Mutating an antibody Fv against ferredoxin

The target is ferredoxin: MSHENYQSIIETLHECMSTCNHCYDACLKEDNVKMMAQCIRLDRECADICAYLEQALGRGTPFVPELAQVCADICEACGTECKKHDHDHCQKCAEVCFKCAEECKKLAS

The starting heavy and light chains, each numbered sequentially, are: VH: QVQLVQSGAEVVKPGASVKVSCKASGYTSTSYMFHWVRQAPGQGLEWIGSIGLEYGYKNYAQKFQGRATLTVDTSISTAYMELSRLRSDDTAVYYCTRLRITKDVMYLVWGKGTTVTVSS VL: DIVMTQTPLSLSVTPGQPASISCKSSQSLEDSNGETLLSWYLQKPGQSPQSLIYKVSNRVSGVPDRFSGSGSGTDFTLKISRVEAEDVGVYYCGQTFIVLRTFGSGTKVEIK

A model of the two together, with the target as the first chain:
Amino acid sequence: MSHENYQSIIETLHECMSTCNHCYDACLKEDNVKMMAQCIRLDRECADICAYLEQALGRGTPFVPELAQVCADICEACGTECKKHDHDHCQKCAEVCFKCAEECKKLAS
Amino acid sequence: QVQLVQSGAEVVKPGASVKVSCKASGYTSTSYMFHWVRQAPGQGLEWIGSIGLEYGYKNYAQKFQGRATLTVDTSISTAYMELSRLRSDDTAVYYCTRLRITKDVMYLVWGKGTTVTVSS
Amino acid sequence: DIVMTQTPLSLSVTPGQPASISCKSSQSLEDSNGETLLSWYLQKPGQSPQSLIYKVSNRVSGVPDRFSGSGSGTDFTLKISRVEAEDVGVYYCGQTFIVLRTFGSGTKVEIK
């Protein structure tokens, strides 16, 4: 059995969770919060699933492919929405989400 | 009152570089990206790239990858666009733009432009 | 890239007559809140572009009500009900739907 490299993906998941939570808070502080509503919703979803997957990997979950696939899908959706916005925190969040989605897809396969 | 103030006209030789500045004032948020758009004489509007004031996150049009460098100085709310290895067809007016967003409005504010002339 | 196709390339208009400019986008410009992020700009001779209309039909403060925007899906129209001498310039449509800004090729409006 090859060494499982969960340390690397755990770091990616943590960065994604942290970045999405920051983007969540920054979006709530914008002058036009309604414009940011979908970004806010997906930031929360992405932060929550990244946090959960990190914890599940630490506990040795038997559901790695299933959880990783859901995490990848949510990260992709969050990145896609955030990339549309002309806000620095959204552009940074999209970059991190797409990286996380890519890593989760590898884990799911 | 939001406004974008750009640096003055430049005349440069082929092969040189130019650096144009854009200072934002009157904005209450640092979140909105600076965008750079150019217009060659008698031509339309061509997007170059964008940069964020807070994180310095950058986007470049493919045509300008490797030649354009966008930077910011957050302390003075100023963005910079540097274009290297200039050719005569880089002669243009270079504009900066930023969104102005309130609860009621969402439109671009334009700087007055910086004329860059590439002349041998 | 979102391609913006603008027609006509030029208009020569008798003062007081209407003008109409068309813009088509290669894809929807509708954001997650149902807003369509299509704008119109006017560049008067010797000046920088200035925003005229945003989100299809909203006039920027100070823009005369003879300017109106309309459209849906990917097809948009700017109308000037009565062209005046001060309306001379090049009109551009553009999208702010994605960070990579794109613009129509422009419509030059002249007075006969």
């Amino acid at each position: 059995m090859s060494h499982e490299n969960y340390q690397s993906i755990i770091e990616t998941l943590h960065e994604c969770m942290s970045t999405c939570n920051h983007c969540y808070d920054a979006c709530l502080k914008e002058d036009n919060v309604k414009m940011m509503a979908q970004c806010i919703r997906l930031d929360r979803e992405c932060a929550d699933i990244c946090a959960y997957l990190e914890q599940a990997l630490g506990r040795g979950t038997p559901f790695v492919p299933e959880l990783a696939q859901v995490c990848a899908d949510i990260c992709e959706a969050c990145g896609t929405e955030c990339k549309k916005h002309d806000h620095d925190h959204c552009q940074k969040c999209a970059e991190v989400c797409f990286k996380c989605a890519e890593e989760c897809k590898k884990l799911a396969s | 009152q939001v406004q974008l103030v750009q640096s003055g006209a430049e005349v440069v030789k082929p092969g040189a570089s130019v650096k144009v500045s854009c200072k934002a004032s009157g904005y209450t948020s640092t979140s909105y990206m600076f965008h750079w758009v150019r217009q060659a004489p008698g031509q339309g509007l061509e997007w170059i790239g964008s940069i964020g004031l807070e994180y310095g996150y950058k986007n470049y049009a493919q045509k300008f990858q490797g030649r354009a460098t966008l930077t910011v100085d957050t302390s003075i709310s100023t963005a910079y666009m540097e274009l290297s290895r200039l050719r005569s067809d880089d002669t243009a007016v270079y504009y900066c733009t930023r969104l102005r967003i309130t609860k009621d409005v969402m439109y671009l504010v334009w700087g007055k432009g910086t004329t860059v002339t590439v002349s041998s | 890239d979102i391609v913006m196709t603008q027609t006509p390339l030029s208009l020569s208009v008798t003062p007081g007559q209407p003008a109409s400019i068309s813009c088509k986008s290669s894809q929807s410009l509708e954001d997650s809140n149902g807003e369509t992020l299509l704008s119109w700009y006017l560049q008067k001779p010797g000046q920088s572009p200035q925003s005229l209309i945003y989100k299809v039909s909203n006039r920027v403060s100070g823009v005369p009500d003879r300017f109106s925007g309309s459209g849906s899906g990917t097809d948009f129209t700017l109308k000037i009900s009565r062209v005046e001498a001060e309306d001379v310039g090049v009109y551009y449509c553009g999208q702010t739907f994605i960070v990579l800004r794109t613009f129509g090729s422009g419509t030059k409006v002249e007075i006969k």

All structures and binding effects here are computed, not measured.

Round 1 combines heavy Y32W, heavy Y55G and light S32A, and the variant is predicted to be a weaker binder than the starting design, which is kept. Trp32 reaches more of the target than tyrosine does, but Gly55 gives up the ring's contacts with target His22, Asp88, His89 and Lys92. Light Ala32 also lacks the hydroxyl that bonded to target Glu81. Either loss could contribute.

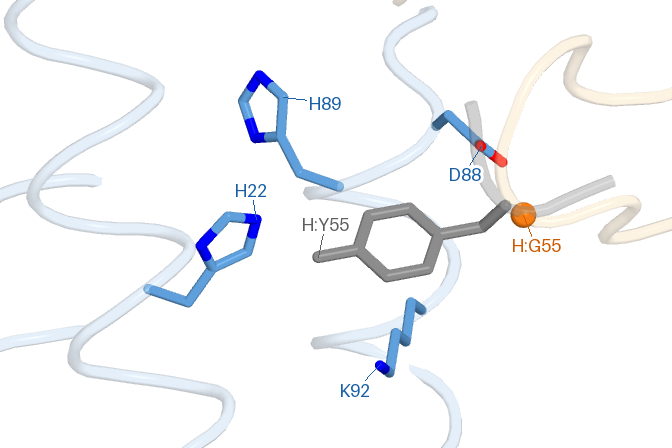
Heavy Y55G beside target His22, Asp88, His89 and Lys92, with the old side chain gray, the new one orange and target residues blue. Only one of the repeated predictions is pictured each time, with dashes for its possible hydrogen bonds; only those that persist from model to model count as bonds in the text.

Round 2 tries heavy M33L, which leaves predicted binding about where it was. Leucine keeps methionine's contacts with target Asp86, Asp88 and Gln91, loses His87 and adds a backbone hydrogen bond to Asp86. These similarly sized hydrophobic residues seem interchangeable here, and the starting design stands.

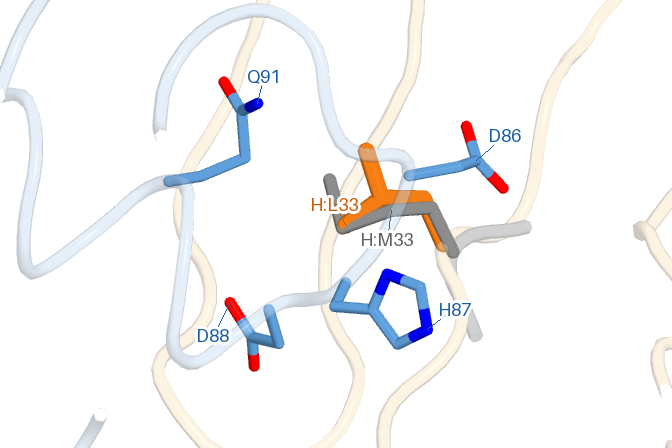
Heavy M33L with target Asp86, His87, Asp88 and Gln91.

In round 3, heavy M33L, G56R and M106L together likely favor complex formation, and the variant becomes the best design so far. Leu33 again bonds to the Asp86 backbone, this time retaining His87. Arg56 only grazes target Asp88, as glycine did, and Leu106 takes over the contact with target Met35. Elsewhere, heavy Ser29, Ser31 and Asn59 gain hydrogen bonds to target Glu30, His87 and Gln91, respectively. The benefit may lie in these indirect adjustments, but no single mutation can be credited.

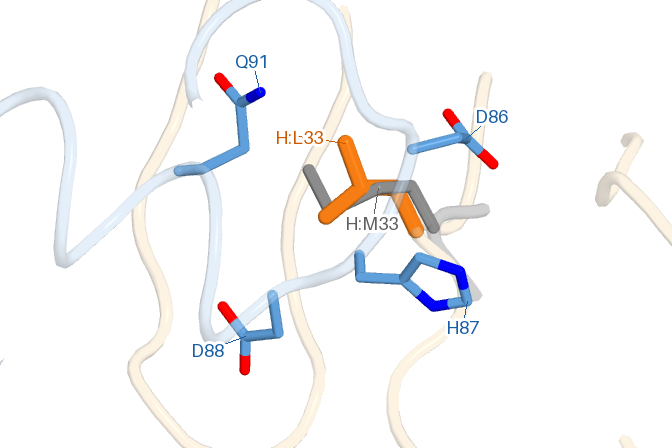
Heavy M33L in the triple variant, with target Asp86, His87, Asp88 and Gln91.

Round 4 introduces heavy Y32N, which raises predicted affinity and is carried forward. Tyrosine rested against target His87, whereas asparagine hydrogen-bonds to both the backbone and the side chain of target Asp86. A small amide suits an acidic loop because it donates hydrogen bonds without adding negative charge. That gain apparently outweighs the contacts that heavy Ile101 and Lys103 lose with target Asn32, and heavy Leu33 with His87.

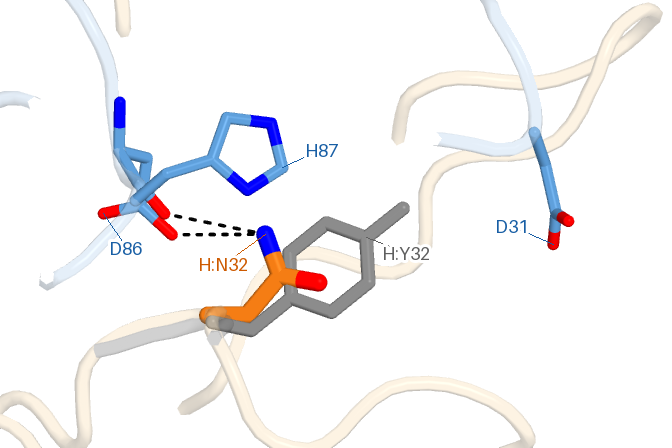
Heavy Y32N with target Asp31, Asp86 and His87.

In round 5, heavy L33I makes modelled binding weaker and is dropped. Isoleucine touches the same target residues as leucine, plus His87, but its backbone bond to Asp86 is gone, and neighboring heavy Asn32 loses a bond to that aspartate too. Branching next to the backbone may nudge this stretch of CDR-H1 out of register.

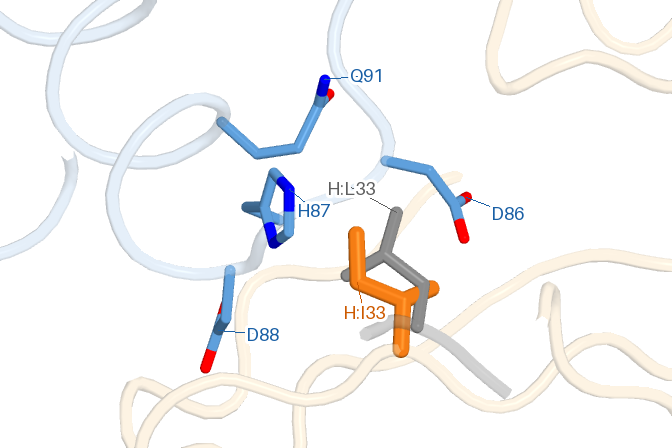
Heavy L33I with target Asp86, His87, Asp88 and Gln91.

The round 6 binder, bearing heavy G52D, heavy L99E and light F97A, is predicted to engage the target far less tightly than the best design so far, and is discarded. It cannot be placed reliably, so any explanation rests on the old contacts. Gly52 lies near target Asp88 and Leu99 against Asp86, so both new carboxylates could meet repulsion. Ala97 also removes the ring that leaned on target Lys84.

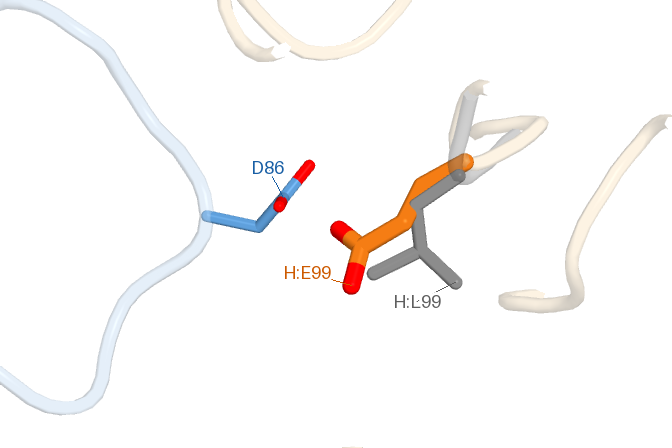
Heavy L99E near target Asp86, with the variant laid onto the earlier design's pose.

Round 7 tests light V99I, a variant computed to bind about as well as the best design so far. Valine only skims target Lys83, Lys84, His85 and Gln91, while the longer isoleucine settles against Asp86 and Gln91. Extra hydrocarbon beside these polar residues seems to earn little, and valine stays.

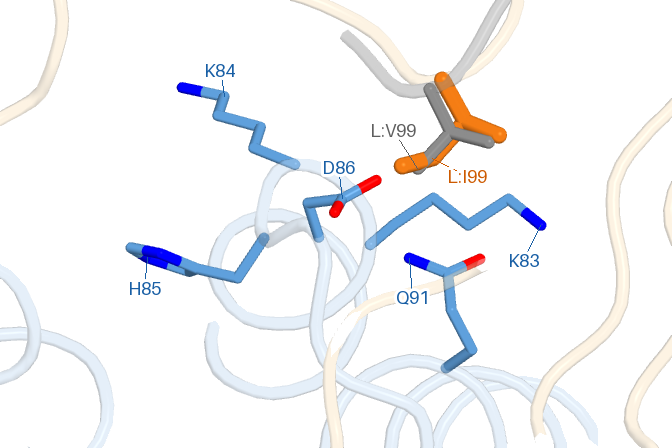
Light V99I with target Lys83, Lys84, His85, Asp86 and Gln91.

In round 8, heavy Y55F barely moves predicted binding and is not adopted. Phenylalanine loses the hydrogen bond to target His22 but keeps the ring against His22, Asp88, His89 and Lys92, while heavy Leu53 gains a backbone bond to Asp88. The hydroxyl thus looks dispensable. Round 1 hints that the ring matters more, though it does not isolate that effect.

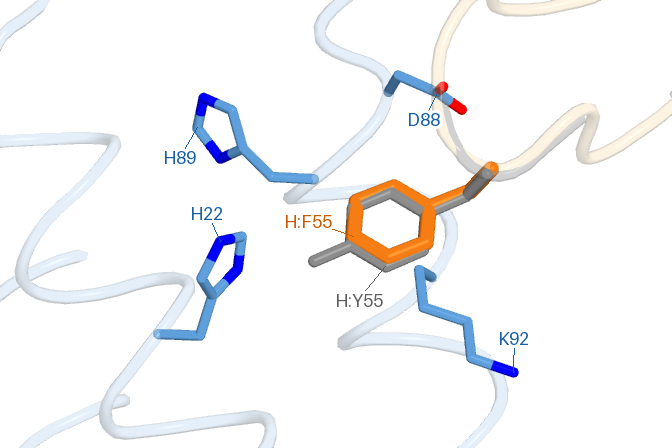
Heavy Y55F with target His22, Asp88, His89 and Lys92.

Round 9 joins heavy S31T, N32E and Y57K, which likely leave complex formation much as it was, and none is kept. Thr31 preserves serine's bonds and adds contact with target His89. Glu32 forfeits the bonds to Asp86 and sits near the like charge of target Glu30, which also loses its bond to heavy Ser29. Lys57 still touches target Gln91 and Glu95 but approaches Lys83, another like charge. These contacts look unfavorable on balance and do not explain the level result.

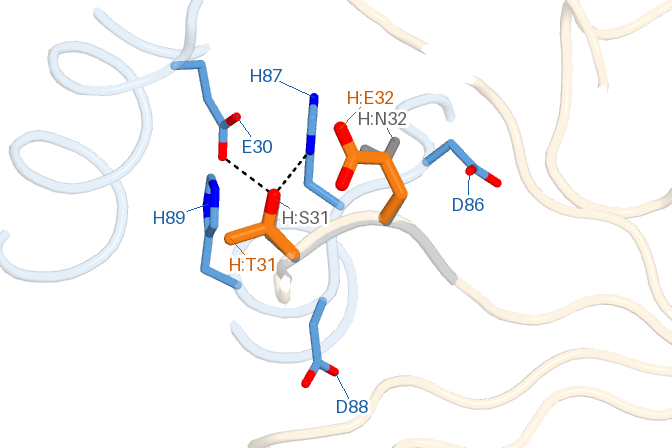
Heavy S31T and N32E with target Glu30, Asp86, His87, Asp88 and His89.

In round 10, heavy G52D, heavy L99I and light S32Y send predicted affinity sharply down, and the variant is set aside. No dependable pose emerges. Ile99 changes the shape presented to Asp86, and light Tyr32 puts a large ring where serine fitted beside target Gln38 and Glu81. G52D is shared with round 6, making an acid near Asp88 a plausible common cause, though it is never tested alone.

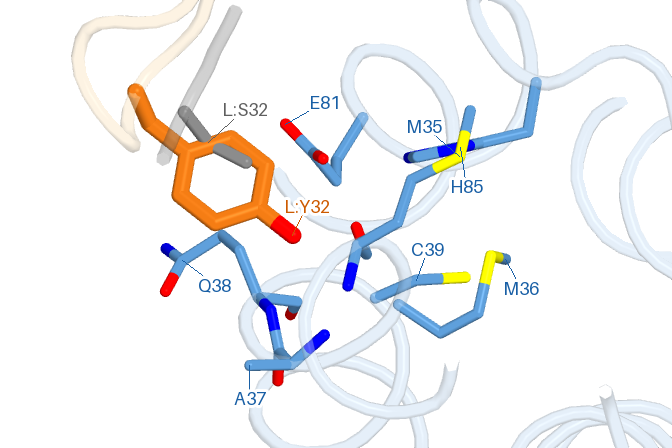
Light S32Y with target Met35, Met36, Ala37, Gln38, Cys39, Glu81 and His85, the variant laid onto the earlier design's pose.

In round 11, light F97Y makes no real difference to computed binding, so phenylalanine remains. The ring still lies along target Lys84, and the new hydroxyl adds a hydrogen bond to it. A bond to a flexible lysine may do little more than replace one with water.

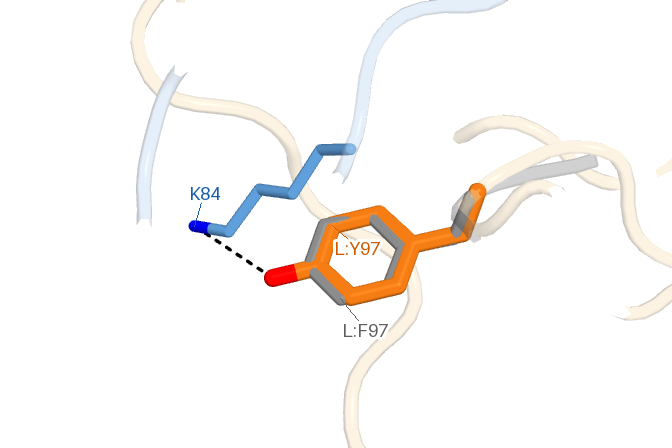
Light F97Y with target Lys84.

The round 12 binder, bearing heavy Y57I, is expected to hold the target more tightly than the best design so far, and takes its place. Tyrosine lay against target Gln91 and Glu95, whereas isoleucine meets Gln91 and Lys92. Heavy Leu53 gains a backbone bond to Asp88, and Tyr55 eases away from His22. A compact hydrophobic side chain may fit better along the hydrocarbon portions of Gln91 and Lys92. The Leu53 bond is unlikely to be the whole reason, since it also appears in round 8.

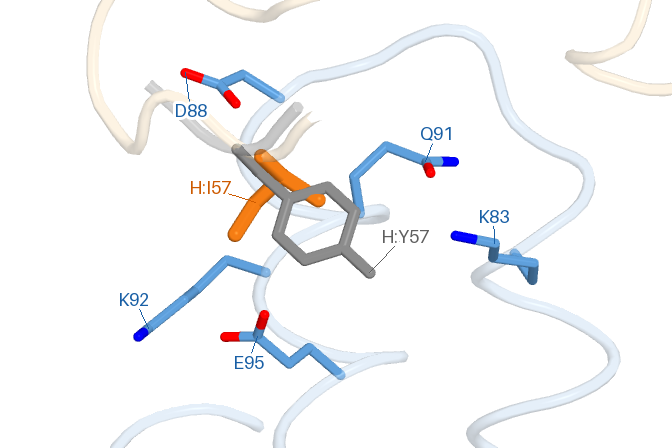
Heavy Y57I with target Lys83, Asp88, Gln91, Lys92 and Glu95.

Round 13 makes heavy H35R, and the variant is predicted to be a far weaker binder, so histidine is retained. Arginine turns the hydrogen bond with target Asp86 into a salt bridge, but heavy Leu33 loses its backbone bond to the same residue. Asp86 already pairs with light Arg101, and a second long cation probably crowds the site despite its complementary charge.

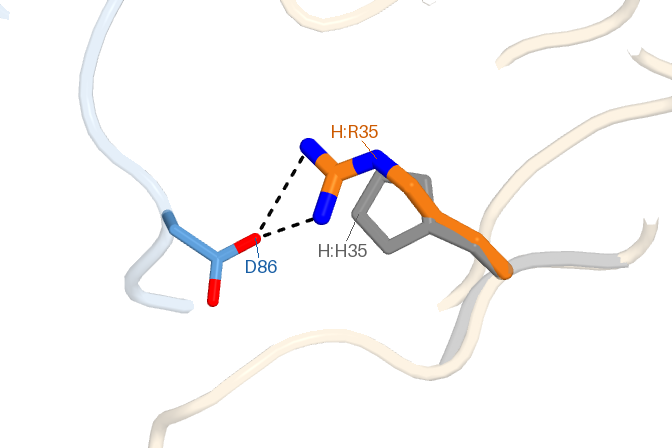
Heavy H35R with target Asp86.

In round 14, heavy L33Y pushes predicted binding steeply downward and is rejected. Tyrosine still touches target Asp88 and Gln91 but loses Asp86 altogether. Heavy Asn32 also loses a bond to Asp86, and heavy Asn59 its bonds to target Lys83 and Gln91. The ring appears too bulky for a space that accepts methionine or leucine.

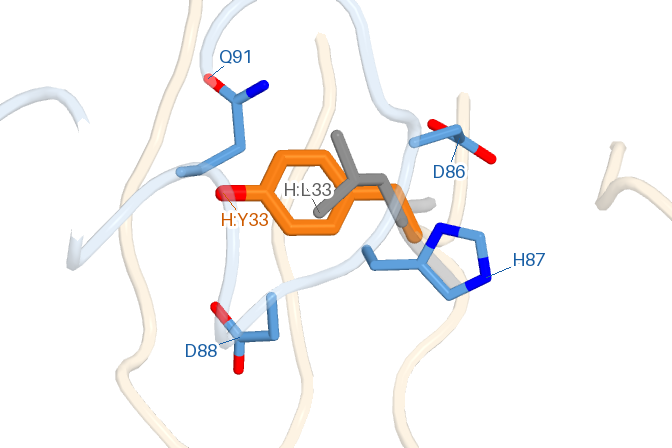
Heavy L33Y with target Asp86, His87, Asp88 and Gln91.

The best design overall comes from round 12 and carries heavy Y32N, M33L, G56R, Y57I and M106L. It is predicted to bind far better than the starting design, with a confidently modelled interface: VH: QVQLVQSGAEVVKPGASVKVSCKASGYTSTSNLFHWVRQAPGQGLEWIGSIGLEYRIKNYAQKFQGRATLTVDTSISTAYMELSRLRSDDTAVYYCTRLRITKDVLYLVWGKGTTVTVSS VL: DIVMTQTPLSLSVTPGQPASISCKSSQSLEDSNGETLLSWYLQKPGQSPQSLIYKVSNRVSGVPDRFSGSGSGTDFTLKISRVEAEDVGVYYCGQTFIVLRTFGSGTKVEIK

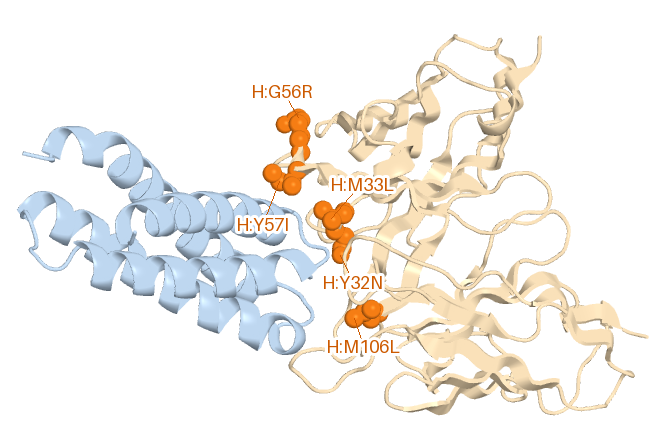
The final complex, with the target pale blue, the binder pale orange and side chains that differ from the start as orange spheres.

The predictions favor a binder fitted closely around the target's Asp86 to Asp88 loop. Asp86 is best served by a small amide at heavy 32, leucine or methionine at heavy 33 and histidine at heavy 35, alongside heavy Leu99 and the salt bridge from light Arg101. Asp88 takes backbone hydrogen bonds from heavy 31 and 53 to 55. Around that center, the models favor an aromatic ring at heavy 55 and isoleucine at heavy 57 against target Lys92. They retain a ring at light 97 against Lys84 and aliphatic residues at heavy 101 and 106 against Met35.

The predictions disfavor isoleucine or tyrosine at heavy 33, arginine at heavy 35 and, less certainly, new acidic side chains at heavy 52 or 99. An added contact at the edge tends to bring little, whereas preserving the hydrogen bonds around Asp86 appears to be the safer course.